A glutamate on a loop of RelE, the mRNA-degrading endonuclease of the RelBE toxin-antitoxin system, is the landmark of this binding site. In the starting design, an antibody Fv, heavy-chain tryptophans and a light-chain arginine gather around it. All structures and binding outcomes here are a computer model's predictions, not measurements.

Target sequence: MSDAFELGTAPPARRAISERLPPDIAAAAVEFITGPLLANPHRVGKALTEELTGVYSARLATNWRILYEIDEINRVVIVLDIRHRSSAYRSR

Starting design: VH: QVQLVQSGAEVKKPGASVKVSCKASGYLSITSRIHWVRQAPGQGLEWMGWIKPDNGVTNYAQKVQGRVTMTADTSTSTAYMDLRSLRSDDTAVYYCARSEPLGGMDVWGQGTTVTVSS VL: DIVMTQTPLSLSVTPGQPASISCKSSQSVESDDDMSFLYWYLQKPGQPPQLLIYEASKRASGVPDRFSGSGSGTDFTLKISRVEAEDVGIYYCMQRMQTPSTFGQGTKVEIK

This is the structural model for those sequences.
Amino acid sequence: MSDAFELGTAPPARRAISERLPPDIAAAAVEFITGPLLANPHRVGKALTEELTGVYSARLATNWRILYEIDEINRVVIVLDIRHRSSAYRSR
Amino acid sequence: QVQLVQSGAEVKKPGASVKVSCKASGYLSITSRIHWVRQAPGQGLEWMGWIKPDNGVTNYAQKVQGRVTMTADTSTSTAYMDLRSLRSDDTAVYYCARSEPLGGMDVWGQGTTVTVSS
Amino acid sequence: DIVMTQTPLSLSVTPGQPASISCKSSQSVESDDDMSFLYWYLQKPGQPPQLLIYEASKRASGVPDRFSGSGSGTDFTLKISRVEAEDVGIYYCMQRMQTPSTFGQGTKVEIK
């Protein structure tokens, strides 16, 4: 039996899913967040460093990132924001 | 909303330590960080570090690493900054401030004046 | 450390006129995903600092729309479209890209 985490969201993540993201990206984000992310949040993303210590970044498709934290005590994954990568913009 | 209330002014001699408290009223998110920022008389702002109160993780400025300890007591919603081996150039107003992980410092305490003089 | 350089260091403005403050960083404060770790604060006389702008261009809650931030990479600007008496104080830019977070030297804004 897997020991899945519960989901929490910050306001920027909620606004991203409901308003800002393209509909296909929002749907993919919800599927990733409610599935793989909650199943194994330590494996599906990378821990950030420096000022961002405690934050994780997971890839959603090539050009999107999901930023989150892990509450180990309460076993909650808190999705902070969902953002487009600027690197695709720069290669123009 | 969240308010941060700090302990009162301190006068210390060189070589002593000071421990400033920062009590949060209202709810801090488990993702919140409490920053400590100081301002010497007539000078700009200097970031000292932050603590994540829910798990005790800290991130210190190298300039004060080794002399500073930041702690938090979640049962009292209070963060602490302990600065040791005080020098005269540690004289400043010390602020605590809340941020979210990617956000700015959007709530500030009133400041605590620490004076270090012989 | 990332050095934040503000210009001008002092600014005297007729009420109702615009003001502009530049902040330049010694290294990029922008991530690969187009997030700027650049922030603006105002410290009014006798008060703690208060957040004006986060992520270079986003206004904090309660900040009037006469304040706007712009810029990317290493060059950032805070603009006040019409300066009011209550805008007097010292403005600081700050980066959170690297530890330690660092502030600019401050820009004092006065009414003349």

Binder residues carry H: or L: for the heavy or light chain, and target residues have no prefix. Numbering runs sequentially along each chain and follows no antibody scheme. The glutamate is E51, in the loop running from K46 to T53. The site also includes acidic E69 and D71, hydrophobic L67, I78 and L80, and a basic stretch from R83 to R90. Each variant is made from the best design so far, called the reference, and compared with it.

What does L:Q98H do in CDR-L3?

The modelled interface improves. The glutamine only grazes E50 and E51, whereas the histidine lies against E50 and hydrogen-bonds to it, so a ring that can donate a hydrogen bond seems to suit this carboxylate. CDR-L1 may contribute too: L:D32 gains a salt bridge with K46 and a backbone hydrogen bond to R85, and L:D33 bonds to S57. This variant becomes the reference.

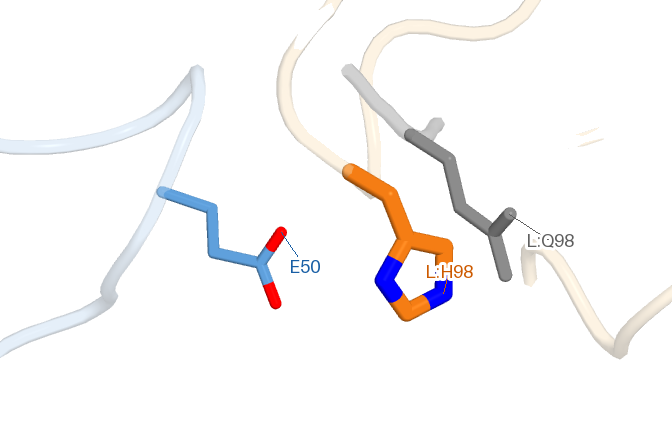
L:Q98H beside E50, with the old side chain in gray, the new one in orange and the target in blue. These views use one predicted model apiece and draw its polar contacts as dashes; the text goes by what most predictions agree on, which may be fewer bonds.

How does the design respond to H:T31Y + H:N59Y, in CDR-H1 and CDR-H2?

The modelled interface deteriorates sharply, and both mutations are dropped. In the reference, H:T31 rests against E69, I78 and L80, while H:N59 hydrogen-bonds to the backbone of E50. The variant cannot be placed reliably on the target, so its contacts are unknown. Tyrosine may be too bulky at one or both positions, but neither mutation can be singled out.

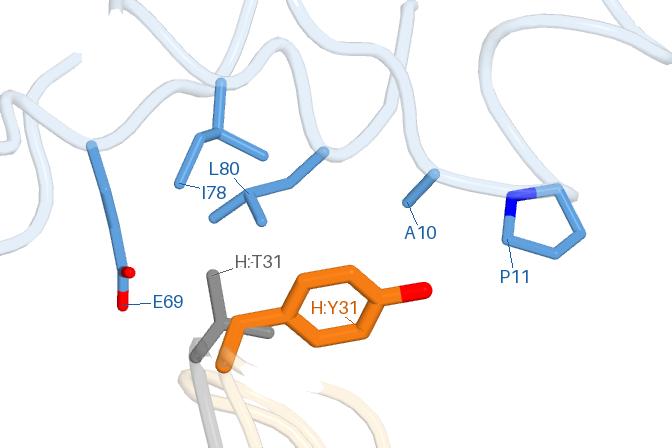
H:T31Y with target residues including E69, I78 and L80.

What comes of adding a hydroxyl to CDR-L1 with L:F37Y?

The modelled interface is essentially unchanged. Either ring sits against L52, and the hydroxyl finds no partner. Nearby, the backbone of L:D32 loses its hydrogen bond to R85 at no evident cost. The reference keeps L:F37.

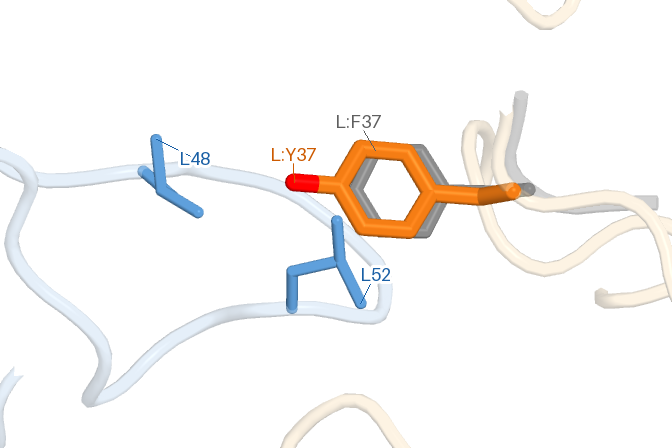
L:F37Y near the target's L48 and L52.

And L:S31W, in the same loop?

Here the modelled interface improves. The serine has no lasting contact with the target, but the tryptophan reaches K46, L48 and S57. Its broad ring probably covers nonpolar surface, such as the leucine and the lysine's hydrocarbon stem, that serine leaves open.

Around it, L:D33 and L:D34 gain hydrogen bonds with S87 and S86 respectively, while those from L:D32 to R85 and L:D33 to S57 disappear. H:L102 shifts from L67 to L52. The mutation is carried forward alongside L:Q98H.

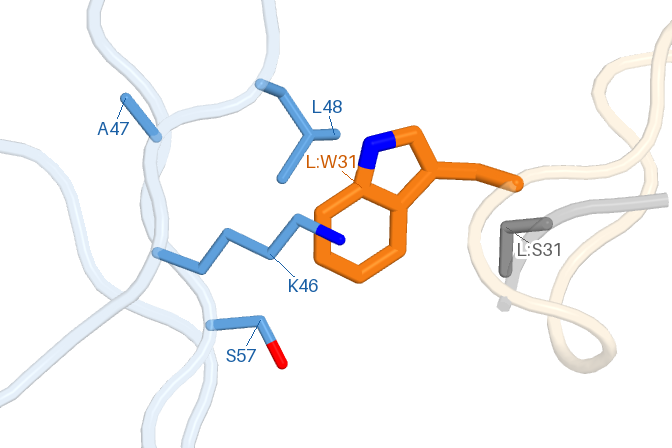
L:S31W with K46, A47, L48 and S57 of the target.

What happens when L:E55L removes a charge from CDR-L2?

The modelled interface deteriorates. The glutamate forms a salt bridge with R83, and the leucine makes no stable contact in its place. L:M35 now touches R83, L:D32 pairs with R65, and H:L102 moves from L52 to L67, but these adjustments apparently cannot replace a negative charge facing R83. L:E55 stays.

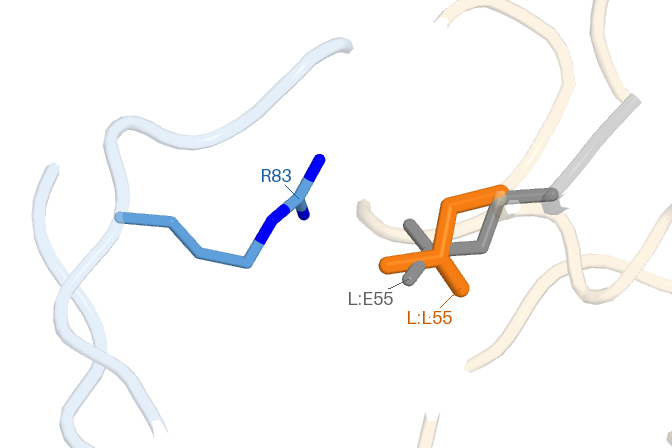
L:E55L and the target's R83.

How does H:L102V fare in CDR-H3?

It leaves the modelled interface about where it was. Leucine touches L52 and V55, and the shorter valine retains only V55. This suggests some freedom in the size of the hydrophobic side chain here. The reference keeps its leucine.

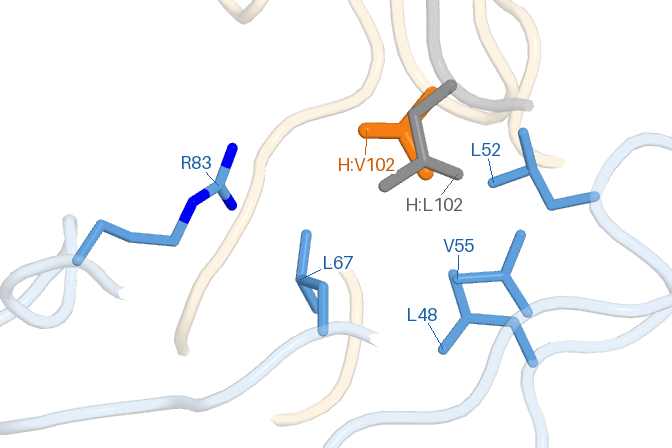
H:L102V among the target's L48, L52, V55, L67 and R83.

What about H:T31D + L:D34G, in the first CDR of each chain?

With this pair, the modelled interface deteriorates badly. H:T31 lies against I78 and L80, while the aspartate keeps only L80 and brings a charge to a hydrophobic patch. L:D34 touches R85 and hydrogen-bonds with S86 and R90, whereas glycine merely brushes R90. The salt bridge from L:E30 to R90 and the bond from L:D33 to S87 also go, perhaps because glycine loosens the loop. Either mutation could be costly, and neither is kept.

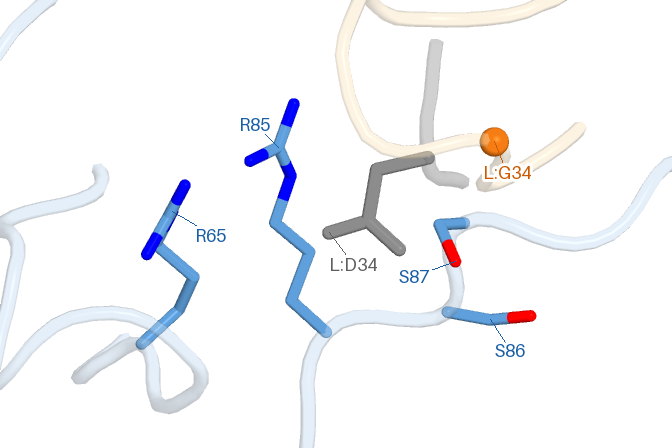
L:D34G with the target's R65, R85, S86 and S87.

What is the effect of H:W50N in CDR-H2?

The modelled interface deteriorates, so the tryptophan is retained. It presses against E51 and hydrogen-bonds to both its side chain and its backbone, while asparagine preserves only the side-chain bond. Other contacts rearrange: H:K52 gains a salt bridge with E69, and H:L102 trades L52 and V55 for L67. The likely lesson is that a small polar group cannot fully replace the ring beside E51.

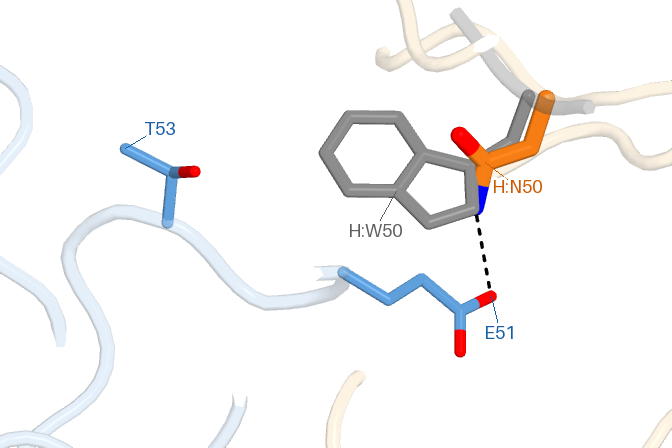
H:W50N next to E51 and T53 of the target.

Where does H:D54S + L:H98Q lead, changing CDR-H2 and restoring the original glutamine in CDR-L3?

The modelled interface improves, and this variant becomes the reference. H:D54 hydrogen-bonds to N74 but sits close to D71, another negative charge. Serine removes that charge and bonds to N74 through its backbone, while H:K52 gains a salt bridge with E69. Meanwhile, L:Q98 gives up the histidine's bond to E50, and H:W50 loses its close packing against E51.

Relief of repulsion is a plausible explanation, especially as histidine was earlier preferred at L:98. However, the mutations arrive together, so their shares are unknown.

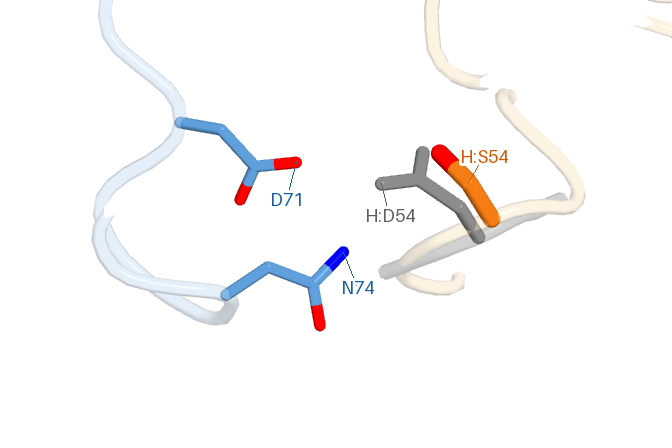
H:D54S with the target's D71 and N74.

What follows from H:R33S + H:L102D, in CDR-H1 and CDR-H3?

The modelled interface deteriorates severely, and no dependable binding position emerges. In the reference, H:R33 forms a salt bridge with E69 and bonds to the backbone of T53, while H:L102 rests on L67. Serine cannot supply the arginine's charge or reach, and aspartate is generally a poor neighbour for leucine. Either could explain the result, and both are discarded.

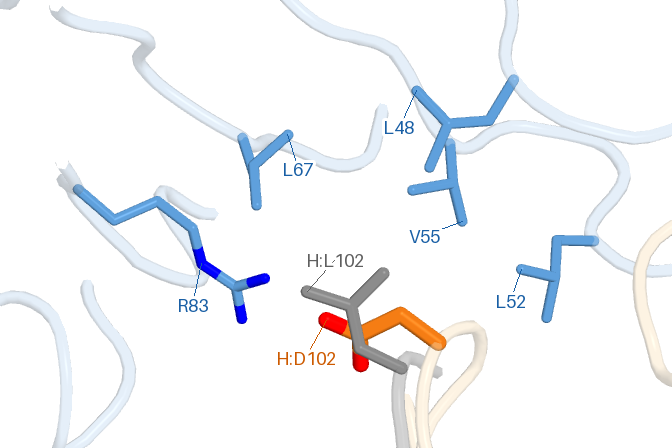
H:L102D, laid onto the earlier design's pose, with the target's L48, L52, V55, L67 and R83.

How does L:T99K play out in CDR-L3?

The modelled interface holds roughly level. Threonine touches E50 and bonds to it through its backbone, whereas lysine lies along E50 and E51 and forms a salt bridge with E50. H:N59 and L:S101 gain hydrogen bonds to this target loop, but L:M97 loses its backbone bond with E50. The gains and losses may simply cancel, and L:T99 remains.

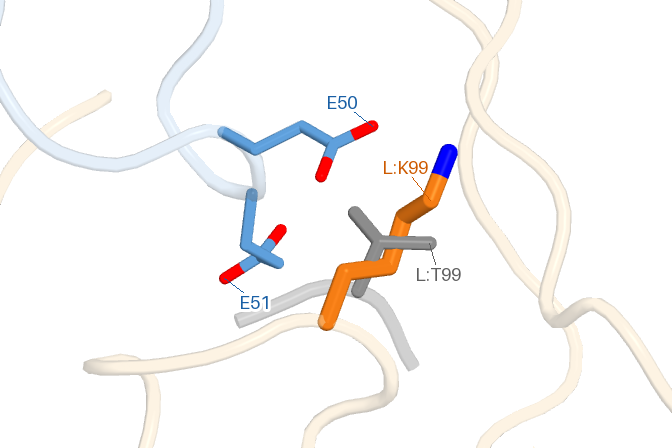
L:T99K beside the target's E50 and E51.

What does H:R33N + L:M97R do, in CDR-H1 and CDR-L3?

The modelled interface deteriorates greatly. Asparagine keeps neither of the links from H:R33 to E69 and T53. L:M97 touches T49 and shares a backbone hydrogen bond with E50, but the new arginine only skims E50 and E51 despite its complementary charge. CDR-H2 also loses bonds to D71 and N74. The blame cannot be divided, though it appears that positive charge must be well placed to help. The reference stands.

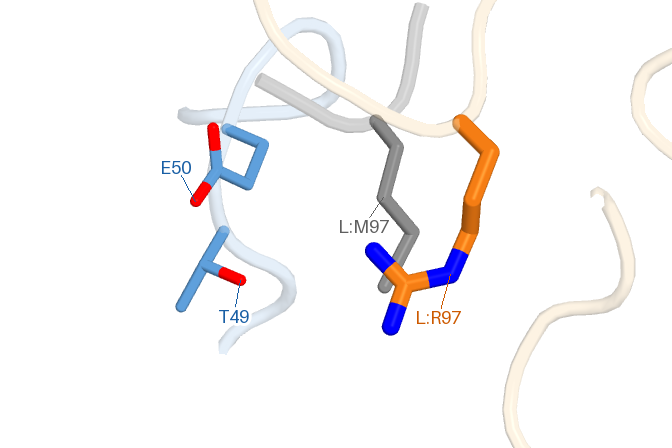
L:M97R with T49 and E50 of the target.

And what of L:T99N in CDR-L3?

There is no appreciable change in the modelled interface. Like threonine, asparagine touches E50 and hydrogen-bonds to it through the main chain, which needs no particular side chain. Together with the lysine variant, this points to a tolerant position. The threonine is kept.

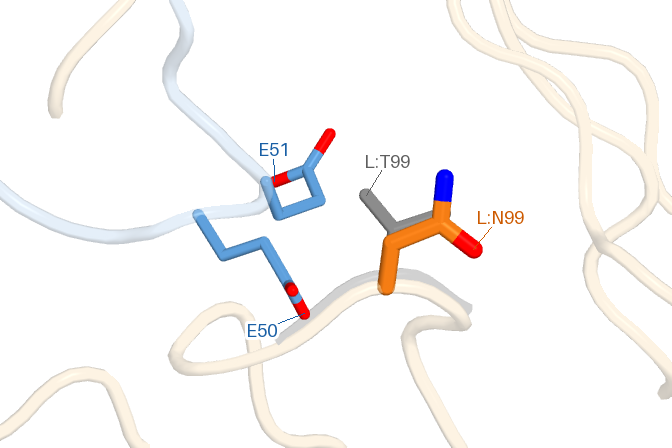
L:T99N near the target's E50 and E51.

What happens with L:D34S in CDR-L1?

The modelled interface deteriorates. Aspartate lies against R85 and hydrogen-bonds to the side chain and backbone of S86, while serine has only a glancing contact with R85. As in the variant containing L:D34G, the links from L:E30 to R90 and L:D33 to S87 vanish. This time the mutation stands alone, suggesting that L:D34 helps hold its neighbours against the basic stretch. It stays in the reference.

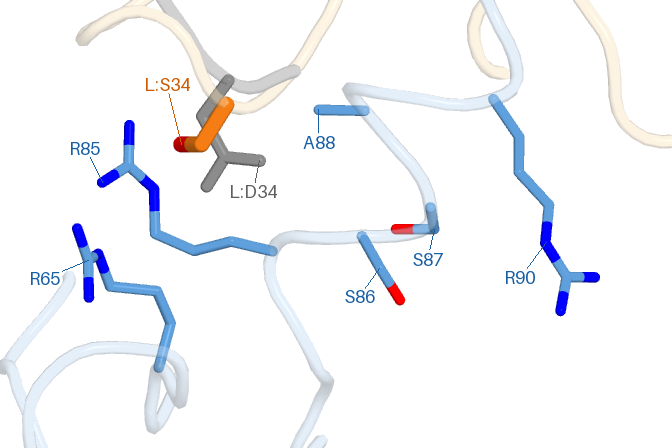
L:D34S with target residues including R85, S86, S87 and R90.

How does H:V57K + L:M35Q turn out, in CDR-H2 and CDR-L1?

This pair makes the modelled interface deteriorate and is set aside. H:57 is peripheral in both forms, with valine grazing I73 and lysine grazing T53. L:M35 nestles against L48 and L67, whereas glutamine leaves them to hydrogen-bond with R83. CDR-H2 loses bonds to D71 and N74, although H:T31, H:W50 and H:N59 gain contacts. Uncovered leucines or a disturbed CDR-H2 could each account for the decline.

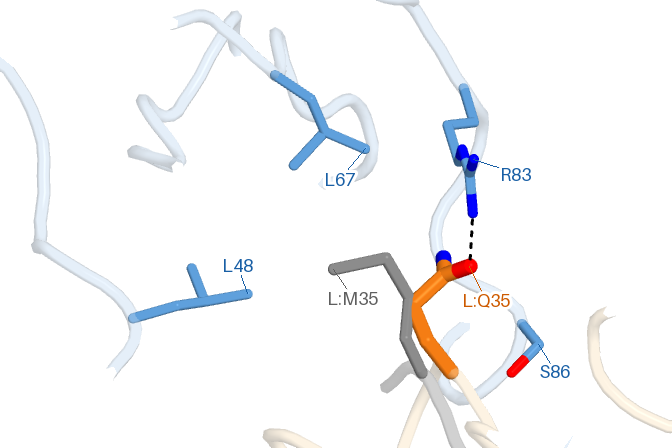
L:M35Q among the target's L48, L67, R83 and S86.

What results from H:N55F + L:M97I, in CDR-H2 and CDR-L3?

The modelled interface deteriorates, and neither mutation is adopted. H:N55 hydrogen-bonds to D71 and touches both D71 and I73. Phenylalanine still meets D71 but cannot donate that bond, and the links from H:K52 to D71 and H:S54 to N74 are lost too. Isoleucine, which branches close to the backbone, loses the hold of L:M97 on T49 and E50. Both positions give up contacts, so the cause remains unresolved.

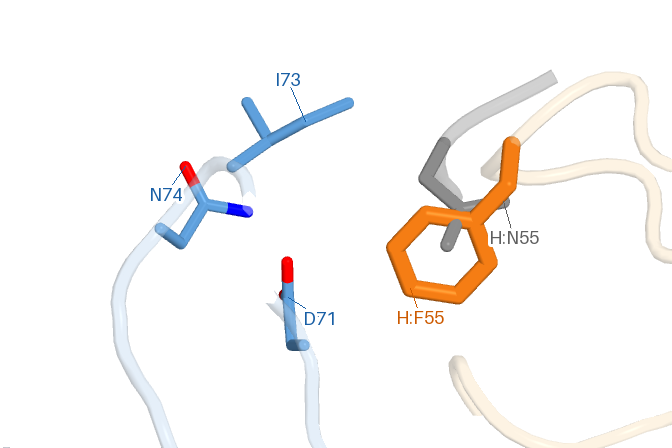
H:N55F with the target's D71, I73 and N74.

Which design comes out best overall?

It is the starting design with H:D54S + L:S31W, since L:98 has returned to glutamine. Its modelled interface is greatly improved over the start and is predicted with confidence.

Final design: VH: QVQLVQSGAEVKKPGASVKVSCKASGYLSITSRIHWVRQAPGQGLEWMGWIKPSNGVTNYAQKVQGRVTMTADTSTSTAYMDLRSLRSDDTAVYYCARSEPLGGMDVWGQGTTVTVSS VL: DIVMTQTPLSLSVTPGQPASISCKSSQSVEWDDDMSFLYWYLQKPGQPPQLLIYEASKRASGVPDRFSGSGSGTDFTLKISRVEAEDVGIYYCMQRMQTPSTFGQGTKVEIK

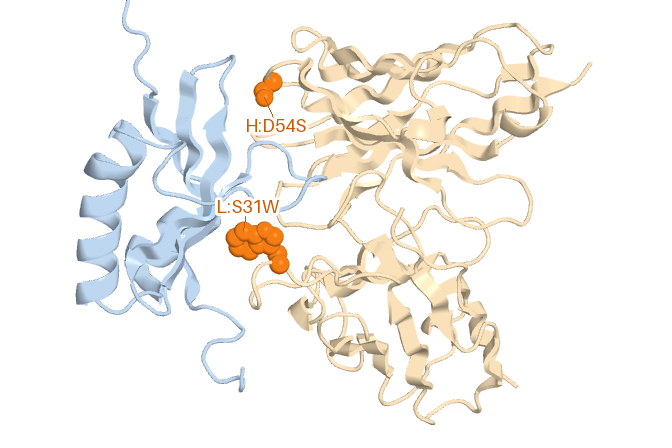
The whole final complex, with the target in pale blue, the binder in pale orange and the side chains that differ from the start as orange spheres.

What, then, does this target want from a binder?

The predictions favor matching each patch's chemistry. E51 is held by H:W47, H:W50 and L:R96, while the backbones of L:M97 and L:T99 engage E50. A large aromatic at L:31 covers the surface around K46 and L48, with hydrophobic L:M35, L:F37 and H:L102 against the target's leucines. H:I30, H:T31 and H:P101 cover I78 and L80. Facing E69 and D71, the favored arrangement is positive H:R33 and H:K52 with small, neutral, polar residues at H:54 and H:55. The basic stretch is best met by acids, notably L:D34 and L:E55.

There is latitude for tyrosine at L:37, lysine or asparagine at L:99, and valine at H:102, though none brings a predicted gain. The predictions argue against shrinking H:W50 to asparagine or removing the acids at L:34 and L:55. On the less certain evidence of paired mutations, they also discourage replacing H:R33 or L:M97, adding bulk or charge at H:31, placing an acid beside D71, and putting polar groups against L67.